User: What surface of ThiS, the sulfur carrier protein from Staphylococcus, does this antibody Fv cover?

Target: MEVFVNGEQQQFEEGTTVQDILDHFGIEAKRMAVERNAAVVKRSAWATTEVQQDDRLELLEFVGGG

Starting design: VH: QVQLQQSGTELKKPGASVKISCKATGYTFTEFIMEWIKQRPGHGLEWIGEIDPSNGETNYNENFKGKATFTANTSSNTVYMQLSSLTSEDSAVYYCARAYYSRRINYWGQGTLVTVSA VL: DIVMTQSQKFMSTSVGDRVSVTCKASQNVDVYVAWYQEKPGQSPKTLIYSAIIRFSGVPDRFTGSASGTDFTLTITNVQSEDLAEYFCQQYDDLPLTFGGGTKLEIK

The two are predicted to dock like this:
């Protein structure tokens, strides 16, 4: 299954969640925002949101005031 | 199709060692963690530890440090678990199981029975 | 270590019934809980992950739910092939830990 992460093509198995992708890249969650197809995926939904073919994920780090 | 094929039944004497294999097919071997799990009747399921085949990193349950050792061979898509200094407490069925880096398991091997008796 | 407690070791039911298998975590594990089915003579199979998501090929009569640290696997319209032991497992933190199991008997 093909998914774009920050504009780069990646391959994941069907059933892969947003949380799986973050953990795959070793990304710590504390200051991250995730958009899927230009819509925010709340942190509480990362482990239950399965990505689909041709999804576009934007992984954004907030750098505001600490 | 993801398949995890484990080596066959082992009969061992106390003090010996055993090496169990788990051959992975149907996916990219280095993209998932392999978990090892012990099952004894009446003791449920117990996590032994895990290995990341991409870099050889391991995490062991404290209860199995010094007992279990994991290795991976990326040329053969196979992980191994060696159990040392076997006792009757090591008699169990041992499973390999494939997990995402999140540690959620999706596929299990068929299990390997190890029997330790004098 | 996080303790997963399945207080019922045995449950008995009949074909067509609804049954719920419960599991309690000793601390907050968010939704990082899985359920496994082990039929007699077979290896465990993944039923549920992320507390509520069915693994591929799992019938929709299997449902996972969570409330705080309490996790439930509900089986509706129980079938004879559901004769198995069911395990919960947390994967929020290492070491990974399993519940003690619940054996479901079908009359």
């Amino acid at each position: 299954m093909e998914v774009f992460v920050n504009g780069e093509q990646q391959q994941f198995e069907e059933g892969t969640t947003v949380q799986d992708i973050l953990d795959h890249f070793g990304i710590e969650a504390k200051r991250m925002a995730v958009e899927r197809n230009a819509a925010v995926v709340k942190r509480s939904a990362w482990a239950t949101t399965e990505v689909q073919q041709d999804d576009r994920l934007e992984l954004l780090e907030f750098v505001g005031g600490g | 199709q993801v398949q995890l094929q484990q080596s066959g039944t082992e009969l061992k004497k106390p003090g010996a060692s055993v090496k169990i294999s788990c051959k992975a097919t149907g996916y990219t071997f280095t993209e998932f963690i392999m978990e090892w799990i012990k099952q004894r009747p009446g003791h449920g399921l117990e996590w032994i530890g895990e290995i990341d085949p991409s870099n050889g990193e391991t995490n062991y349950n404290e209860n199995f440090k010094g007992k279990a050792t994991f290795t991976a061979n990326t040329s053969s898509n196979t992980v191994y678990m060696q159990l040392s200094s076997l006792t009757s407490e090591d008699s169990a069925v041992y499973y390999c199981a494939r997990a995402y880096y999140s540690r959620r398991i999706n596929y299990w091997g068929q299990g390997t029975l190890v029997t330790v008796s004098a | 270590d996080i303790v997963m407690t399945q207080s019922q070791k045995f449950m008995s039911t009949s074909v067509g019934d609804r049954v719920s298998v419960t599991c309690k975590a000793s601390q907050n594990v968010d939704v990082y809980v899985a359920w496994y089915q082990e039929k007699p003579g077979q290896s465990p199979k993944t039923l549920i992950y992320s507390a509520i998501i069915r693994f591929s090929g799992v019938p929709d009569r299997f449902t996972g739910s969570a409330s705080g640290t309490d996790f439930t696997l509900t089986i509706t319209n129980v079938q004879s092939e559901d004769l198995a032991e069911y395990f919960c497992q947390q994967y929020d933190d290492l070491p990974l830990t399993f519940g003690g199991g619940t054996k479901l008997e079908i009359k």

Expert: It covers a helix bearing target Q19, D20, D23 and H24, the loop from E13 to T17, and another loop with A47, T48 and E50. The heavy chain faces the first loop and the helix, while the light chain reaches G15, Q19 and the second loop. Numbering runs sequentially along each chain rather than by an antibody scheme. All structures and outcomes here are computed, by assessing the interface in predicted complexes, and none is measured.

User: What does heavy E31→S do?

Expert: Computed binding goes up, making this the best design so far. Glutamate and serine both only graze target H24, so the contacts do not explain the gain. Removing a negative charge near an acidic surface may help.

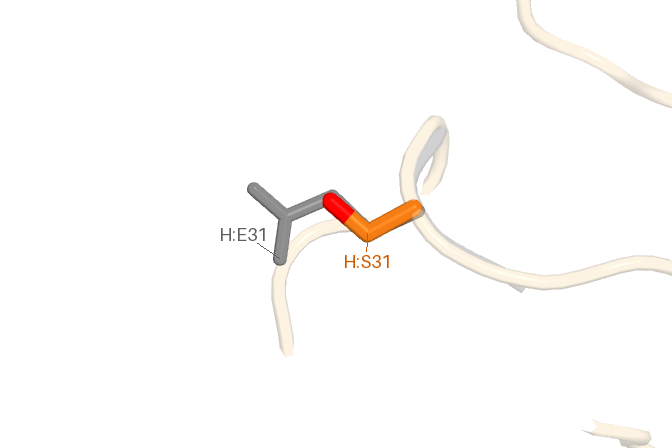
Heavy E31→S, with the old side chain gray and the new one orange; target residues, blue in these close-ups, are too distant to appear here. The close-ups each come from a single predicted structure, whose polar contacts are dashed; a bond that most other predictions lack is treated as absent in the text.

User: And light S50→L?

Expert: It is predicted to be very damaging and is dropped. Serine in CDR-L2 rests against target A47 and hydrogen-bonds to its backbone. With leucine, the complex cannot be modelled reliably. Leucine lacks the hydroxyl and is probably too bulky for so close an approach.

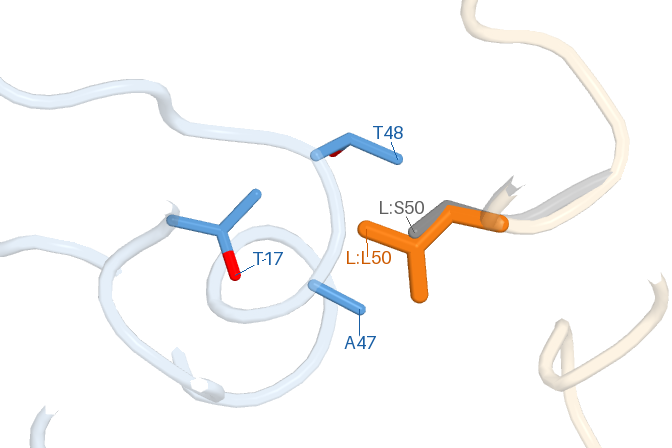
Light S50→L, overlaid on the earlier design's pose, with target T17, A47 and T48.

User: How about heavy R98→T with light V31→I?

Expert: Computed binding falls sharply, so neither is kept. Heavy R98 forms a salt bridge with target E13, while light V31 just brushes A47. The variant has no dependable pose. Losing the charge pair is a plausible cause, but this step cannot separate the substitutions.

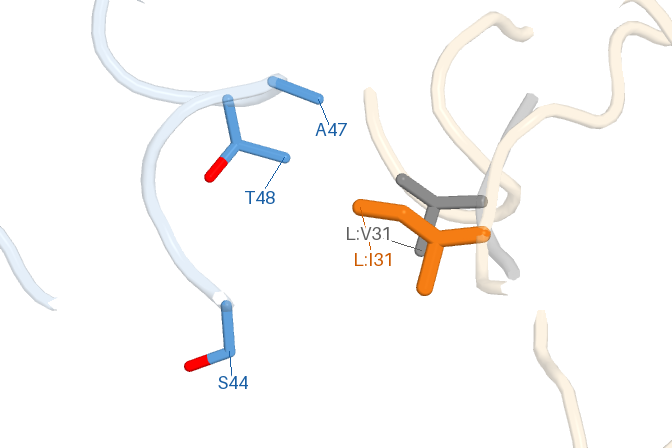
Light V31→I beside target S44, A47 and T48.

User: What happens with heavy Y100→N and light I53→Y?

Expert: The pair is far inferior by the score and is discarded. Heavy Y100 lies against target T16 and D20, and light I53 against T48, but the variant's placement is uncertain. Asparagine gives up a broad aromatic face and tyrosine adds bulk; either could be responsible.

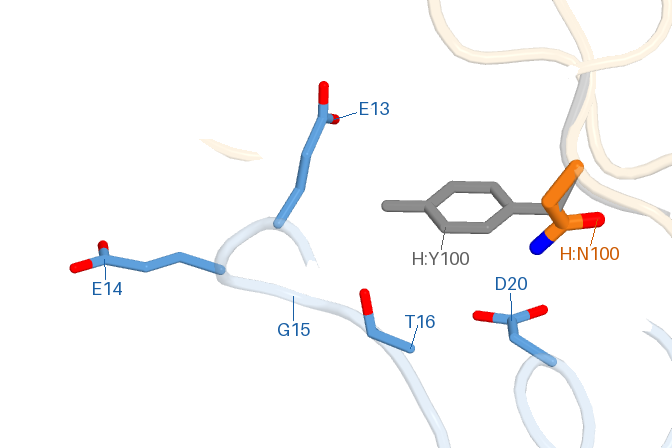
Heavy Y100→N, overlaid on the earlier design's pose, with target E13, E14, G15, T16 and D20.

User: And light I53→L alone?

Expert: This is predicted to be advantageous, and it joins heavy S31 in the best design so far. Isoleucine packs against target T48, whereas leucine reaches E50 as well, although light S50 loses its packing on A47. Branching farther from the backbone seems to suit this loop.

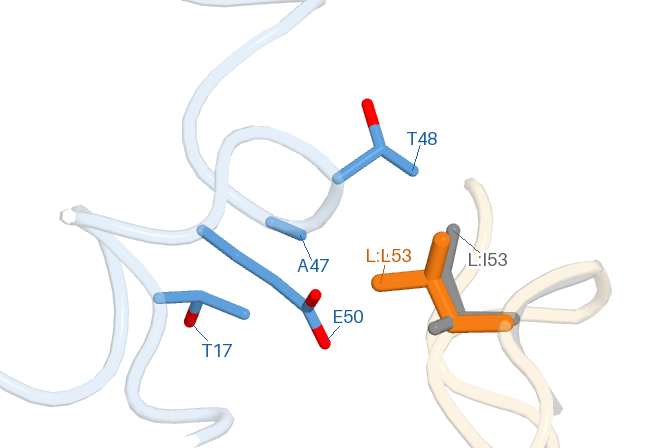
Light I53→L among target T17, A47, T48 and E50.

User: What about heavy Y101→Q with light L53→N?

Expert: Computed binding goes down steeply, and both are left behind. The heavy tyrosine lies against target D23 and H24, which glutamine hardly reaches. The light asparagine stays on T48 and hydrogen-bonds to its backbone, but loses E50. Heavy R104 also stops packing on D20. The new bond apparently cannot repay the lost packing, though each substitution's share is unknown.

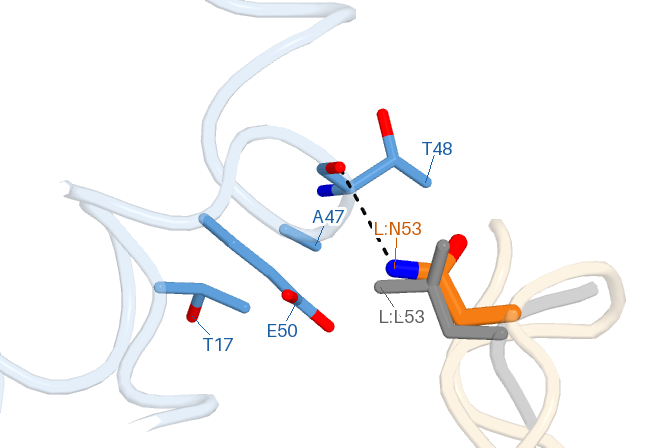
Light L53→N with target T17, A47, T48 and E50.

User: How do heavy A99→R and light Y32→F fare together?

Expert: They are superior by the score, and both enter the best design so far. Neither alanine nor arginine at heavy 99 makes a lasting target contact. Light F32 retains the ring's packing on target Q19 and A47 but gives up the hydrogen bond to Q19.

Nearby, heavy Y100 gains packing on target E13 and hydrogen bonds to T16 and the E13 backbone, while heavy F32 leaves E13 and heavy R104 loses packing on D20. CDR-H3 may settle more favorably, or the added positive charge may suit the acidic target. Neither substitution can be credited alone.

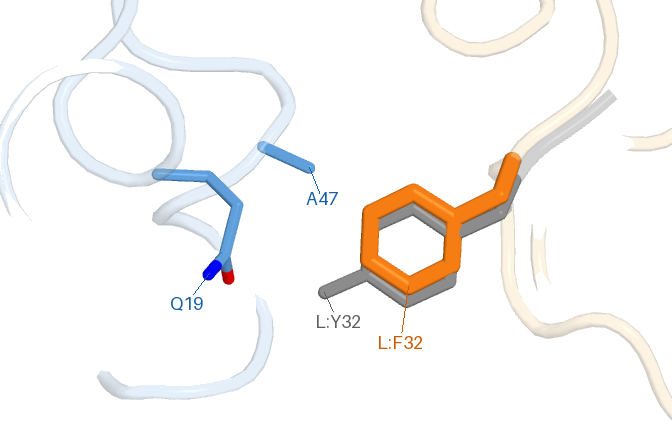
Light Y32→F beside target Q19 and A47.

User: What does heavy N106→D do?

Expert: It is predicted to be tolerated, with no gain, and is not adopted. Asparagine skims target E13, and aspartate puts a like charge near it. Light Y49 also loses its hydrogen bond to target E50. Both look unfavorable, so the contacts leave the even result unexplained.

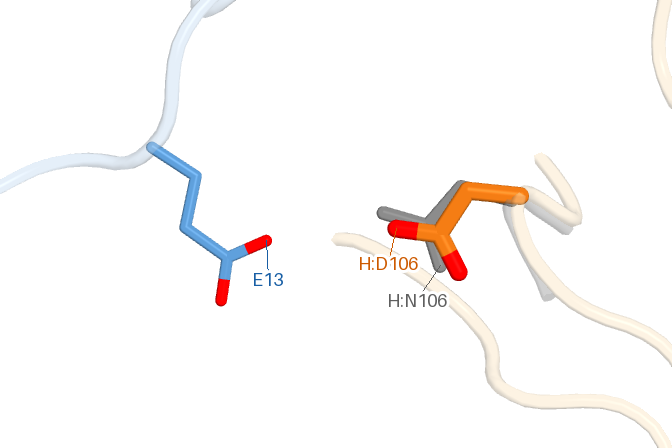
Heavy N106→D near target E13.

User: And light D93→S?

Expert: Computed binding stays about level, so aspartate remains. Neither residue at this CDR-L3 position holds a contact with the target. Evidently, removing an acid from the binder does not always help.

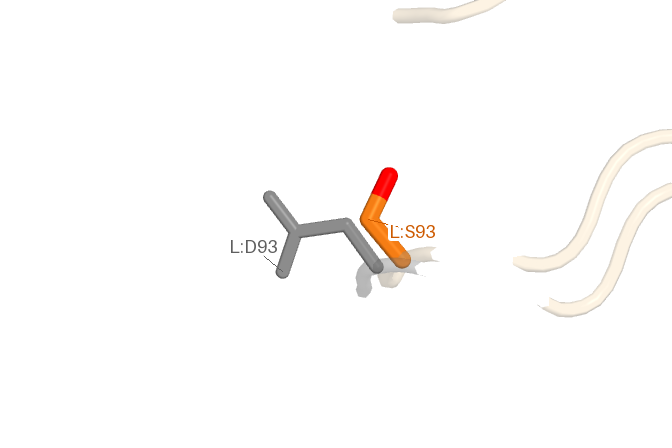
Light D93→S, with no target residue near enough to draw.

User: What about its neighbor, light D92→N?

Expert: The score is much the same, and the substitution is not kept. Both side chains stay clear of the target. Light V31 loses packing on target T48, at little apparent cost.

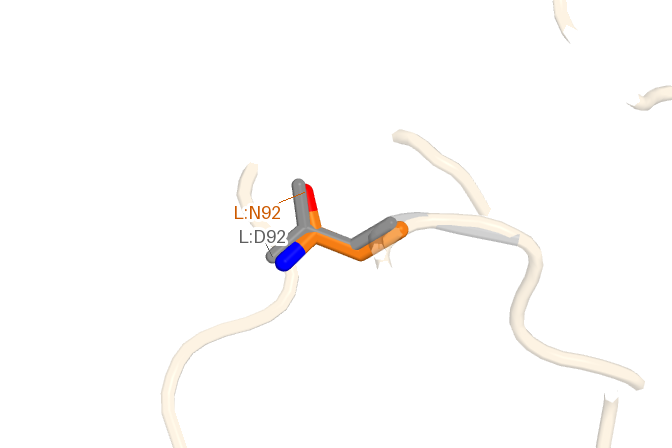
Light D92→N, with no target residue in range.

User: And heavy N106→D combined with light D93→S?

Expert: The combination is predicted to be neutral, leaving the best design so far unchanged. Heavy D106 again sits near the like charge of target E13, the bond from light Y49 to E50 is lost, and light S93 makes no stable contact. Pairing them reveals no hidden benefit.

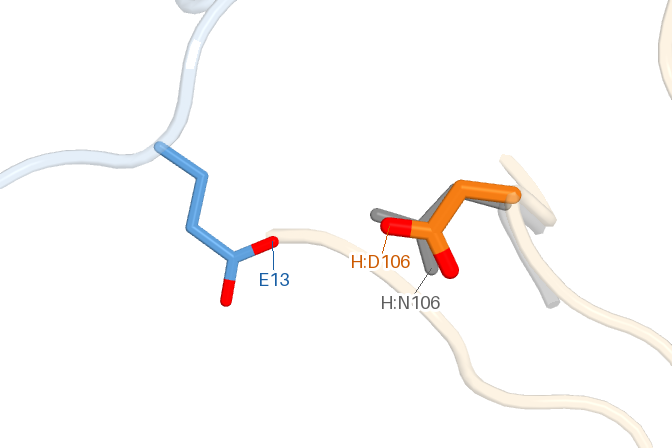
Heavy N106→D from the paired substitution, with target E13.

User: What happens with light I52→D?

Expert: Computed binding goes down, so isoleucine stays. It packs on target T48, which aspartate scarcely touches, and light V31 loses its packing there too. A short, charged side chain is probably a poor partner for the threonine's methyl group.

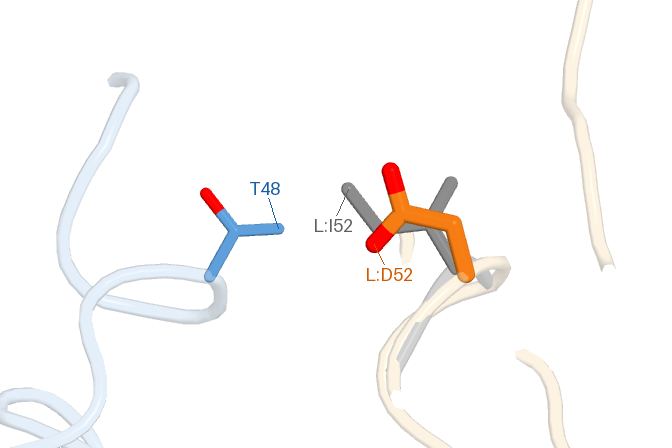
Light I52→D beside target T48.

User: How does heavy I33→P do?

Expert: It is predicted to be tolerated but offers no advantage and is set aside. Neither residue engages the target steadily. Heavy Y101 gains a hydrogen bond to target H24 while light Y49 loses its bond to E50, changes that may offset each other.

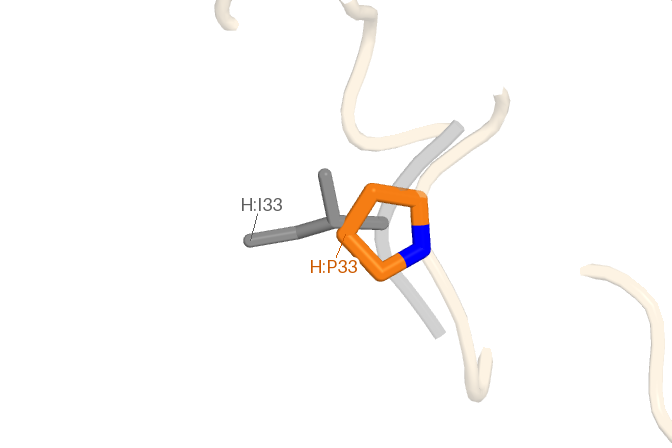
Heavy I33→P, with no target residue close enough to show.

User: And light L96→F?

Expert: This variant is inferior by the score and is dropped. Neither side chain has a persistent target contact, so the interface gives no explanation. This part of CDR-L3 usually meets the heavy chain, where a larger ring might disturb the loops.

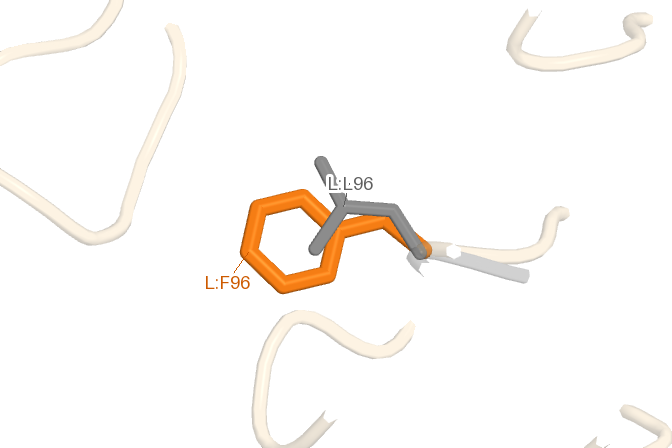
Light L96→F, with no target residue nearby.

User: What about light L53→M?

Expert: It is predicted to be damaging, and leucine is retained. Methionine packs on the same target residues, T48 and E50, while light S50 regains packing on A47 and light V31 loses it on T48. With the partners unchanged, the difference may lie in leucine's shape and methionine's greater flexibility.

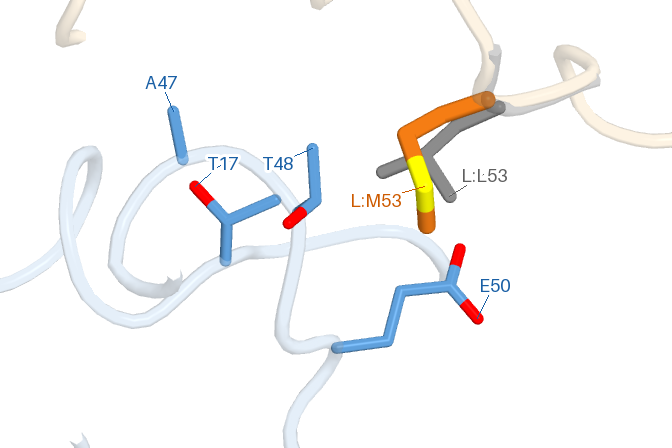
Light L53→M among target T17, A47, T48 and E50.

User: What does heavy R98→L do?

Expert: Computed binding drops a long way, so arginine stays. Leucine cannot form the salt bridge to target E13, and no trustworthy pose emerges. As a lone substitution, it suggests that losing arginine could also account for the earlier result with threonine.

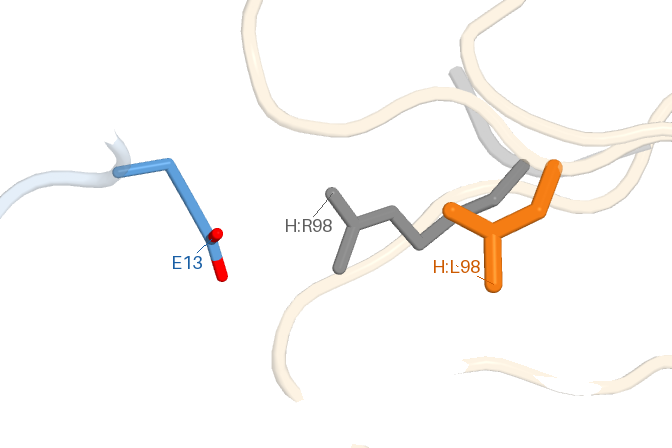
Heavy R98→L with target E13.

User: And heavy Y101→T?

Expert: The design is inferior by the score, so tyrosine is kept. In the best design so far, its ring packs on target F12, D20 and H24. Threonine still meets H24 and hydrogen-bonds to the D20 backbone, but no longer reaches F12. As with glutamine, a smaller polar side chain seems unable to replace the ring's coverage.

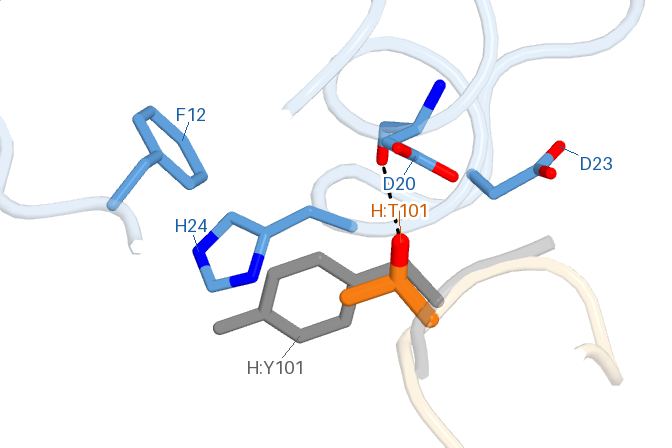
Heavy Y101→T with target F12, D20, D23 and H24.

User: How about heavy R98→Y?

Expert: It is predicted to be severely damaging and is not carried forward. The salt bridge to target E13 is gone, and the model cannot place the binder with confidence. Threonine, leucine and tyrosine differ in size and polarity but all lack positive charge, which points to the charge as what matters.

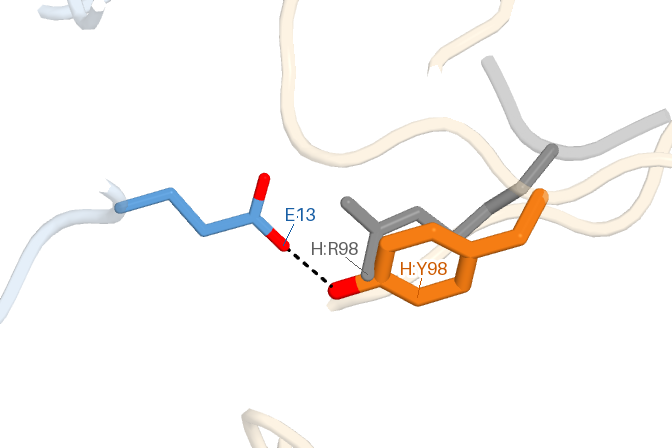
Heavy R98→Y with target E13.

User: Which design is best overall?

Expert: The one with heavy E31→S and A99→R plus light Y32→F and I53→L. It is far superior to the start by the score, and its interface is predicted with confidence.

Final design: VH: QVQLQQSGTELKKPGASVKISCKATGYTFTSFIMEWIKQRPGHGLEWIGEIDPSNGETNYNENFKGKATFTANTSSNTVYMQLSSLTSEDSAVYYCARRYYSRRINYWGQGTLVTVSA VL: DIVMTQSQKFMSTSVGDRVSVTCKASQNVDVFVAWYQEKPGQSPKTLIYSAILRFSGVPDRFTGSASGTDFTLTITNVQSEDLAEYFCQQYDDLPLTFGGGTKLEIK

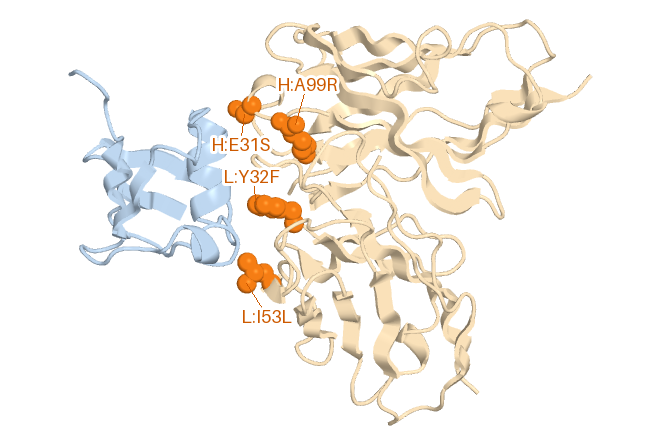
The final complex, with the target pale blue, the binder pale orange and side chains that differ from the start as orange spheres.

User: What does this target want from a binder?

Expert: The predictions favor positive and aromatic side chains in CDR-H3. Heavy R98 pairs with target E13, Y100 lies across E13, T16 and D20, and Y101 covers F12, D20 and H24. Heavy S102 hydrogen-bonds to D20, and heavy R104 bridges to D20 and bonds to the G15 backbone, though neither is tested by substitution.

On the light chain, they favor a small hydrogen-bonding S50 against target A47, hydrophobic I52 on T48, and leucine at 53 across T48 and E50. Light F32 supplies a ring against Q19 and A47, and light Y49, also untested, bonds to G15 and E50.

They argue against removing the charge at heavy 98, shrinking the CDR-H3 tyrosines, enlarging light 50 or 96, or placing aspartate at light 52 or methionine at light 53. Trading packing for a backbone hydrogen bond brings no predicted benefit in the variants seen here.